Designing a minibinder against a Methanococcus voltae protein

A phenylalanine, set beside an aspartate on a short strand, marks this site on a putative nucleotide binding protein from Methanococcus voltae. Acidic loop residues and a helical face complete the surface offered to a 90-residue minibinder. All structures and effects on binding here are computed estimates, untested by experiment.

Target sequence: MQKTRKNYRREFEDYAYVLDFLPYGRCEDTRPDYKKKGLVQAFGEKNFVLMELELKDDVDIDLAEKLYIGKHNREKVSHVLKMIKYEELSRTSKLELVHVIKESIFNQENRFIDFLNTCDAISPRLHSLQILPSVGKTAMWKILEEREKKPFENFADFEKRVHKHNIVDVVAQRIEEELKETQKHYLFIKWKNNTSKK

Starting binder: MSSADALGPDSPEGKALDRRFIRELFVLTAEAAEEHQRRHGSLSDERFRRYQRLRRRYKARYRRLRREGMAPEEAFARLEPQFRRALAEA

Predicted starting complex, target first:
């Protein structure tokens, strides 16, 4: 029987989404150009970890492309180089970040619908839903009322029943905020809730 | 001197320039998306996808010109104004 160790490892991602391609690496890399390998800035699908990846030779990539970065048989990525902070993102990566996050959310619709159906109060006076941008008490109560009638099936069902358009934008905006700035409560980037001492 | 052979699509120097100019397509696309967002207060998912389709189309056009023997700088210079117009009209 394997001992269960709940150790939240933020750098262990199986998939990452492309934010930018830096063909000559970072500007502080002083190696000759012919030795420099192209870098991809990306964010992880599971834990939203920002990272830099080294590509295999002669591979082609696109913005928001989902790359396998797990242990075995990587098609396009030779190395996961390091985790990075938001401030280390290129200008292009920062401009594209929220849009690539939206693409990731669309690819993981069931995960985020499950969040909307099951998220709880954080305290007696604060519900997780209220932390979402532009979701106040009125919107929160509507969401809670509708999900008790019937769990939301998908984003279209949520938007129709709650009369709140752009839920993917709202979730994406919050994830970006959690990447950019320290938060009192992390809804999506949960490993940041446990960064002290571990 | 035409540098097409020295900078051919299979040479290391040609490949390095190709990667640079393909990245410029990322940059131009991101800038168009941000400008639209600034002007109109939002960027719809459909418009974002239109920008990405355009970028992929122009990447393919760049690679085609390169396979036909055009130098990297010349290929990008030919396509950049067309791409900027296409992004503005998207």
């Amino acid at each position: 029987m394997q001992k269960t160790r709940k150790n939240y490892r933020r750098e262990f991602e199986d998939y990452a989404y492309v934010l930018d391609f830096l063909p000559y690496g970072r500007c502080e890399d002083t190696r000759p150009d012919y030795k420099k390998k192209g870098l991809v800035q990306a964010f992880g699908e599971k834990n939203f970890v920002l990272m830099e990846l080294e590509l295999k030779d002669d591979v082609d990539i696109d913005l928001a492309e989902k790359l396998y970065i797990g242990k075995h048989n990587r098609e396009k990525v030779s190395h996961v180089l390091k985790m990075i902070k938001y401030e280390e993102l290129s200008r292009t990566s920062k401009l594209e970040l929220v849009h690539v996050i939206k693409e990731s959310i669309f690819n993981q619709e069931n995960r985020f619908i499950d969040f909307l159906n099951t998220c709880d109060a954080i305290s007696p006076r604060l519900h997780s839903l209220q932390i979402l941008p532009s979701v106040g008490k009125t919107a929160m109560w509507k969401i809670l009322e509708e999900r008790e009638k019937k769990p939301f099936e998908n984003f279209a069902d949520f938007e129709k029943r709650v009369h709140k358009h752009n839920i993917v934008d709202v979730v994406a905006q919050r994830i970006e905020e959690e990447l950019k700035e320290t938060q009192k409560h992390y809804l999506f980037i949960k490993w940041k809730n446990n960064t002290s001492k571990k | 001197m035409s540098s097409a052979d020295a900078l051919g699509p299979d040479s290391p120097e040609g490949k390095a320039l190709d990667r640079r100019f393909i990245r410029e397509l990322f940059v131009l696309t991101a800038e168009a998306a941000e400008e639209h967002q600034r002007r109109h207060g939002s960027l719809s998912d459909e418009r974002f996808r239109r920008y990405q389709r355009l970028r992929r189309r122009y990447k393919a056009r760049y690679r085609r010109l390169r396979r036909e023997g055009m130098a990297p700088e010349e290929a990008f210079a030919r396509l950049e104004p067309q791409f900027r117009r296409a992004l503005a009209e998207a």

Every replacement is made in the binder and compared with the running best, initially the starting design.

Problem: Arg23, on helix 2, forms a salt bridge with target Asp20, hydrogen-bonds to the Phe21 backbone and packs against Phe21 and Pro23. What does Arg23 to Lys do?

Solution: The design ranks higher and becomes the running best. Lysine keeps the charge and the same contacts, while binder Ala30 and Glu31 lose some of theirs, so the contacts leave the gain unexplained.

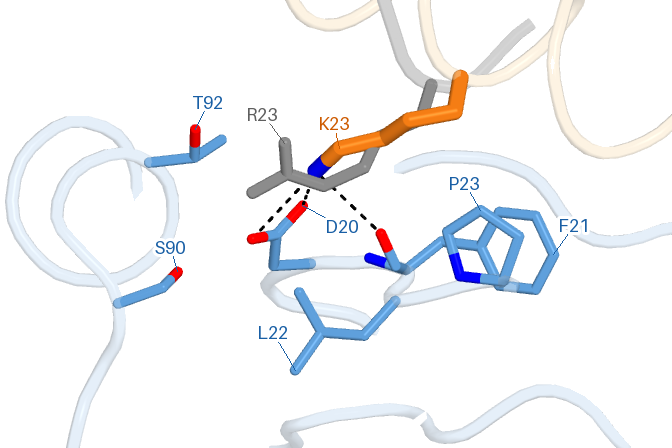
Arg23 to Lys near target Asp20, Phe21 and Pro23, with the old side chain gray, the new one orange and target residues blue. The close-ups each come from a single predicted structure, whose polar contacts are dashed; the description keeps to bonds found in a majority of the models.

Problem: Arg20, also on helix 2, rests against target Tyr24. How does Arg20 to Ala fare?

Solution: Predicted affinity is about the same, and Arg20 stays. Alanine still reaches Tyr24, suggesting that this contact needs little side chain.

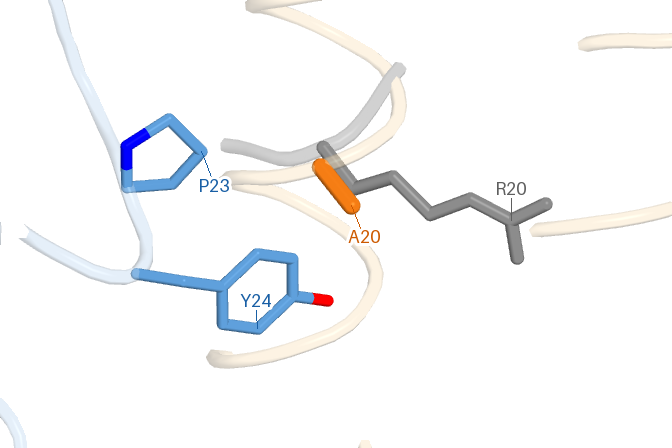
Arg20 to Ala beside target Pro23 and Tyr24.

Problem: Lys59, on helix 3, packs and pairs with target Asp60 and hydrogen-bonds to the Ile61 backbone. What follows from Lys59 to Tyr?

Solution: The design ranks far lower, so Lys59 remains. The complex cannot be modelled reliably. A rigid, neutral ring probably cannot replace a flexible, positive side chain at this acidic loop.

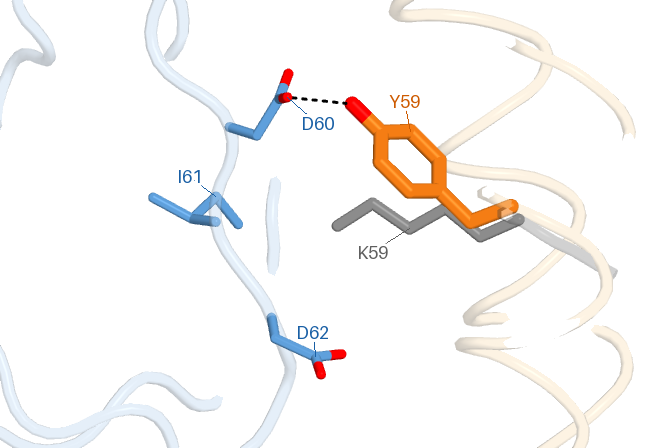
Lys59 to Tyr with target Asp60, Ile61 and Asp62.

Problem: Glu34, on helix 2, lies against target Leu95. What is the effect of Glu34 to Lys?

Solution: The ranking hardly moves, and Glu34 is retained. Lysine still packs on Leu95, and bringing its positive charge near target Arg91 appears to cost little.

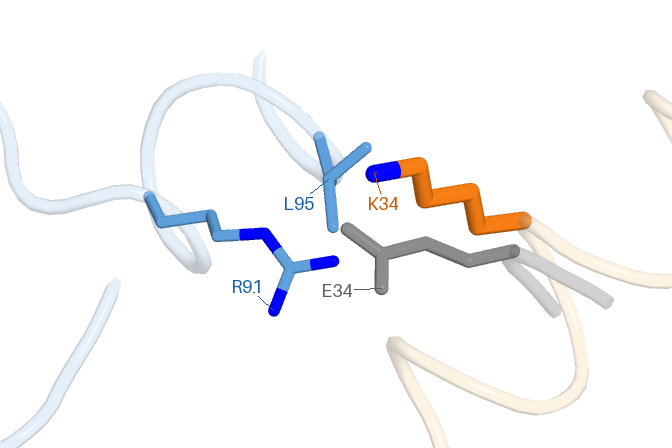
Glu34 to Lys near target Arg91 and Leu95.

Problem: Phe26, on helix 2, packs against target Asp62 and Leu63. What happens with Phe26 to Trp?

Solution: The replacement is expected to enhance affinity and is carried forward. Tryptophan keeps both contacts and adds target Asp20 and Ile61. Its larger ring probably covers more of the surface between strand and loop.

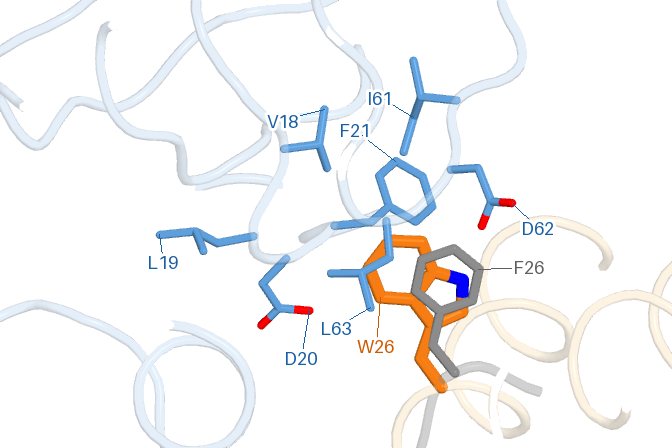
Phe26 to Trp among target Val18 through Phe21 and Ile61 through Leu63.

Problem: Lys15, on helix 2, touches target Asp58 and forms a salt bridge with it. How does Lys15 to Arg compare?

Solution: The modelled interaction is essentially unchanged, leaving Lys15 in place. Arginine makes the same contacts, so either positive group seems to serve.

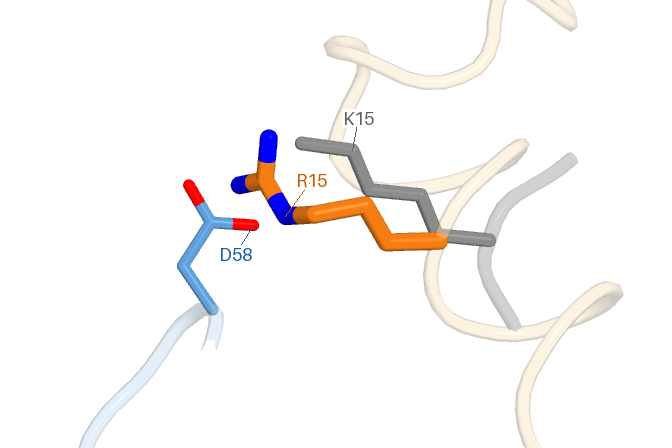
Lys15 to Arg beside target Asp58.

Problem: In the running best, Glu34 now pairs with target Arg91 as well as packing on Leu95. What does Glu34 to Ile do?

Solution: The two designs rank about equally, and Glu34 stays. Isoleucine packs against both partners without a salt bridge. Negative, positive and nonpolar residues all reach Leu95, suggesting that charge matters little here.

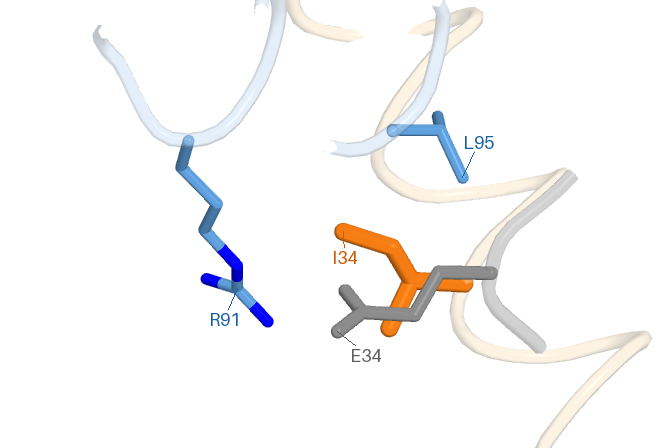
Glu34 to Ile near target Arg91 and Leu95.

Problem: Ala30, on helix 2, only grazes target Thr92, Leu95 and Glu96. What comes of Ala30 to Trp?

Solution: Predicted affinity is much lower, and alanine is kept. The ring packs on target Arg91 and Leu95, but binder Glu34 loses its contact with Leu95. There is probably too little room for such bulk between the helices.

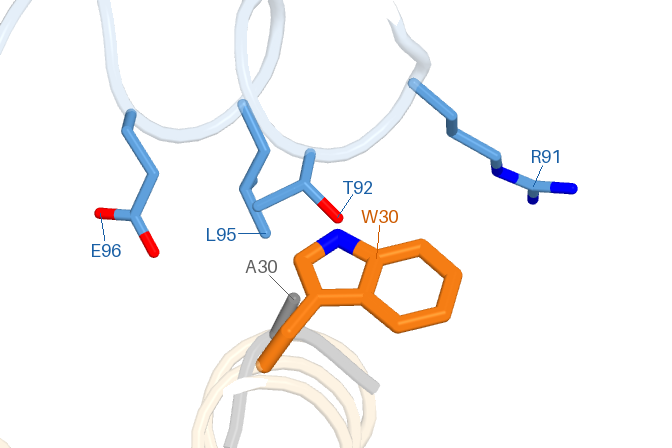
Ala30 to Trp facing target Arg91, Thr92, Leu95 and Glu96.

Problem: Phe48, on helix 3, packs against target Leu63, Glu96 and His99. How does Phe48 to Tyr fare?

Solution: The modelled interaction gets much stronger, making this the running best. Tyrosine stays against His99 and hydrogen-bonds to Glu96. Binder Ala30 gains packing on target Leu95, although contacts with Leu63 and Asp58 thin out. The likely benefit is the added hydroxyl, which gives the carboxylate a partner that phenylalanine cannot.

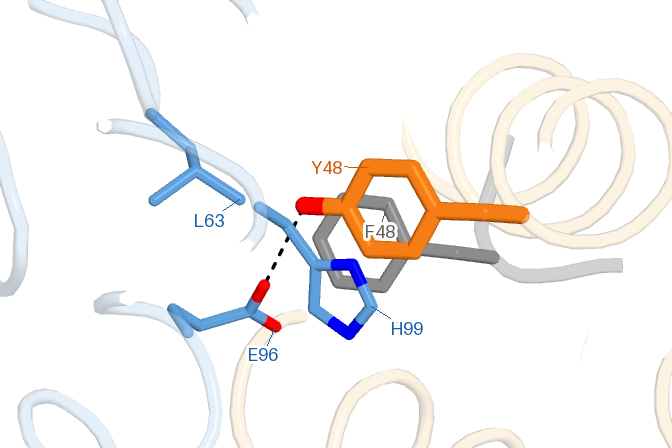
Phe48 to Tyr with target Leu63, Glu96 and His99.

Problem: Arg19, on helix 2, leans on target Phe21. What follows from Arg19 to Tyr?

Solution: The change is computed to be unfavorable and is dropped. Tyrosine packs on Phe21 and hydrogen-bonds to the target Val59 backbone. However, binder Arg20 loses a hydrogen bond to target Tyr24, and Ala30 loses its Leu95 contact, perhaps because the ring shifts helix 2.

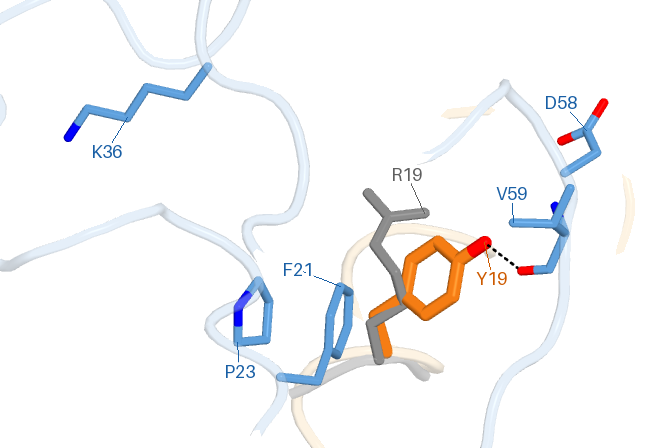
Arg19 to Tyr near target Phe21, Pro23, Lys36, Asp58 and Val59.

Problem: Lys23 pairs with target Asp20, hydrogen-bonds to the Phe21 backbone and touches Pro23. What does the reversal, Lys23 to Arg, do now?

Solution: Predicted affinity scarcely differs, so Lys23 stays. Arginine reproduces all three contacts. The earlier advantage of lysine may therefore depend on the rest of the design, and is not a firm rule.

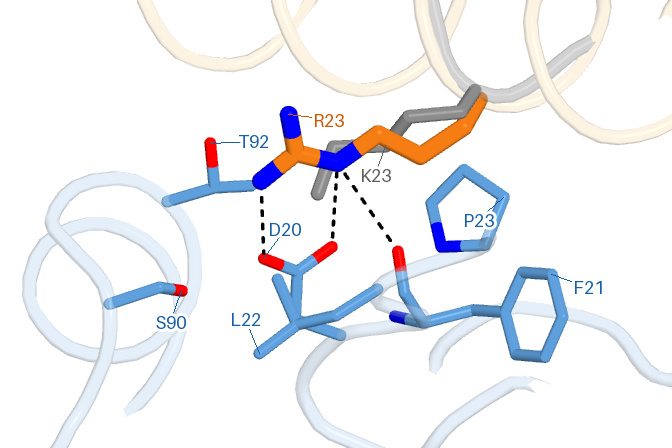
Lys23 to Arg near target Asp20, Phe21 and Pro23.

Problem: Arg55, on helix 3, forms a salt bridge with target Asp62. What is the effect of Arg55 to His?

Solution: The design ranks lower, and Arg55 remains. Histidine merely brushes target Leu63, and binder Arg56 also loses its bridge to Asp62. Other contacts shift, with gains at target His99, Glu103 and Phe106. The shorter, mostly neutral ring probably leaves Asp62 poorly matched.

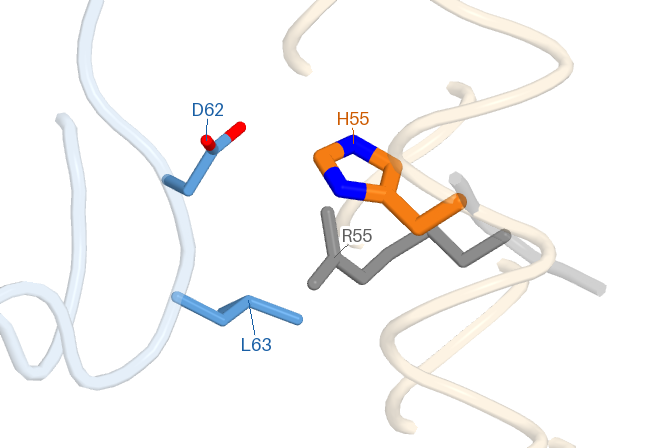
Arg55 to His beside target Asp62 and Leu63.

Problem: Glu31, on helix 2, pairs with target Arg91. How does Glu31 to Thr compare?

Solution: The change is computed to be roughly neutral and is not adopted. Threonine hardly reaches Arg91, so this salt bridge seems to contribute little.

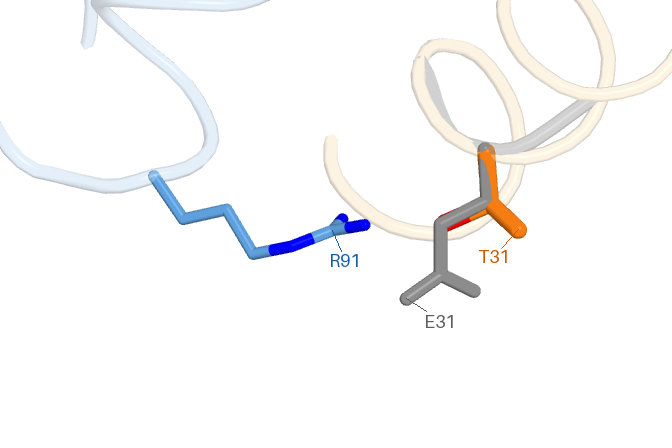
Glu31 to Thr near target Arg91.

Problem: Leu43, in the loop between helices 2 and 3, makes only glancing contact with target His99. What happens with Leu43 to Asn?

Solution: The replacement is expected to reduce affinity, so leucine stays. Asparagine has no lasting target contact. Binder Lys15 and Arg56 gain contacts, while Ala30 loses one. These shifts give no clear explanation, though leucine may help support the binder's own fold.

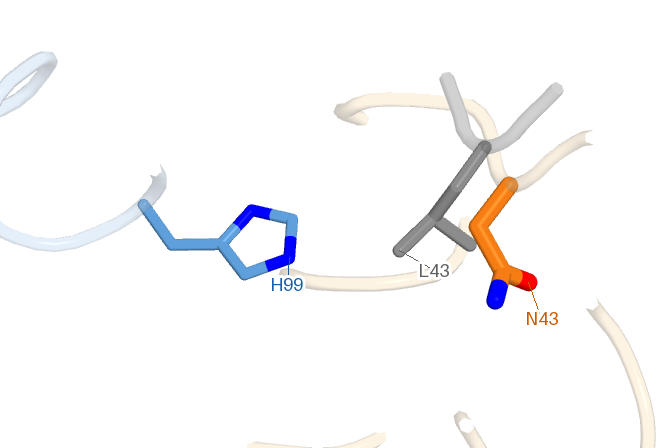
Leu43 to Asn near target His99.

Problem: Asp45, on helix 3, forms a salt bridge with target Lys102 but sits near the like-charged Asp169. What comes of Asp45 to Tyr?

Solution: The modelled interaction gets weaker, and Asp45 is retained. Tyrosine packs on target Glu103 and Phe106. That packing and the removal of a possible repulsion apparently do not repay the lost salt bridge.

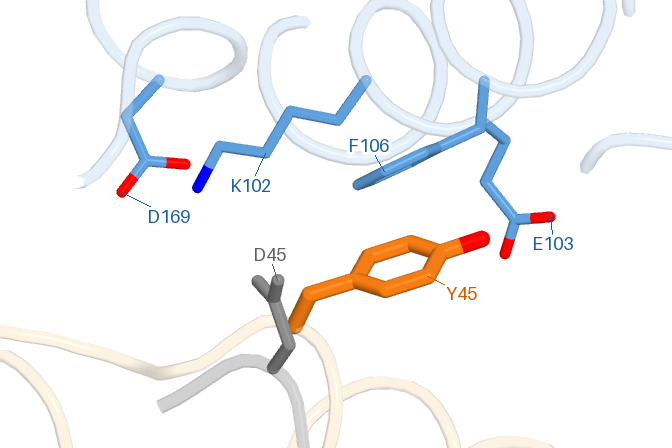
Asp45 to Tyr among target Lys102, Glu103, Phe106 and Asp169.

Problem: Glu13, on helix 2, rests on target Tyr34. What does Glu13 to Leu do?

Solution: The ranking is much the same, and Glu13 stays. Leucine only skims Tyr34, while binder Arg20 gains a salt bridge with target Asp33, which may offset the reduced packing.

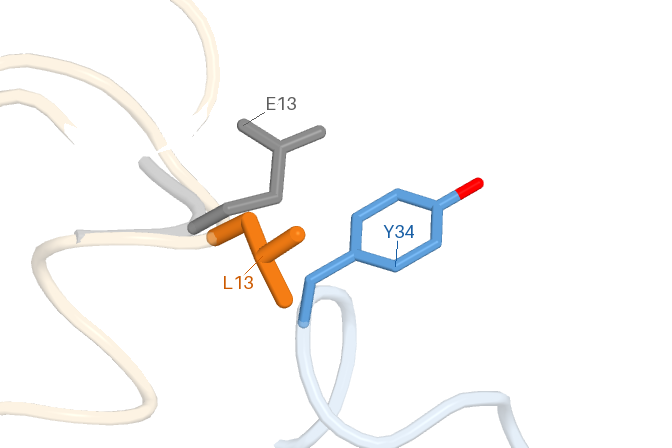
Glu13 to Leu beside target Tyr34.

The best design overall carries Arg23 to Lys, Phe26 to Trp and Phe48 to Tyr. It ranks far higher than the start, and its interface is predicted with confidence.

Final binder: MSSADALGPDSPEGKALDRRFIKELWVLTAEAAEEHQRRHGSLSDERYRRYQRLRRRYKARYRRLRREGMAPEEAFARLEPQFRRALAEA

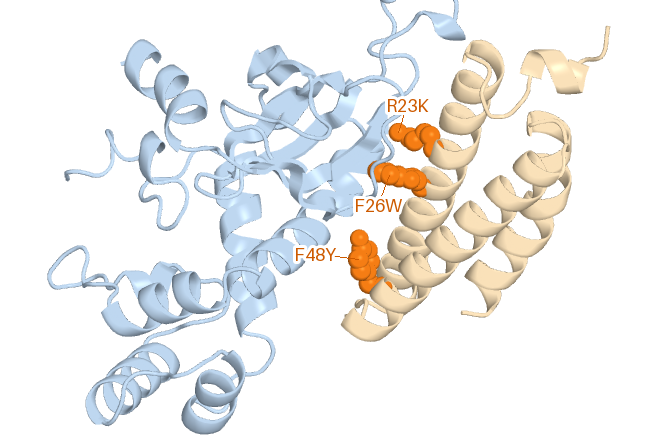
The whole final complex, with the target pale blue, the binder pale orange and side chains that differ from the start as orange spheres.

The predictions favor two aromatic anchors on the binder: Tyr48, donating a hydrogen bond to target Glu96 while resting on His99, and Trp26, spanning the strand at Asp20 and the loop from Ile61 to Leu63. They also favor long, positive side chains facing the target's aspartates, with binder Lys59 at Asp60, Arg55 at Asp62, and lysine or arginine at positions 23 and 15, opposite Asp20 and Asp58.

Elsewhere in the binder, the models prefer small Ala30, nonpolar Leu43, Arg19 against target Phe21 and Asp45 opposite target Lys102. Binder positions 13, 20, 31 and 34 tolerate the alternatives tried. The predictions argue most strongly against bulk at position 30 and against trading the charge at position 59 for an aromatic ring.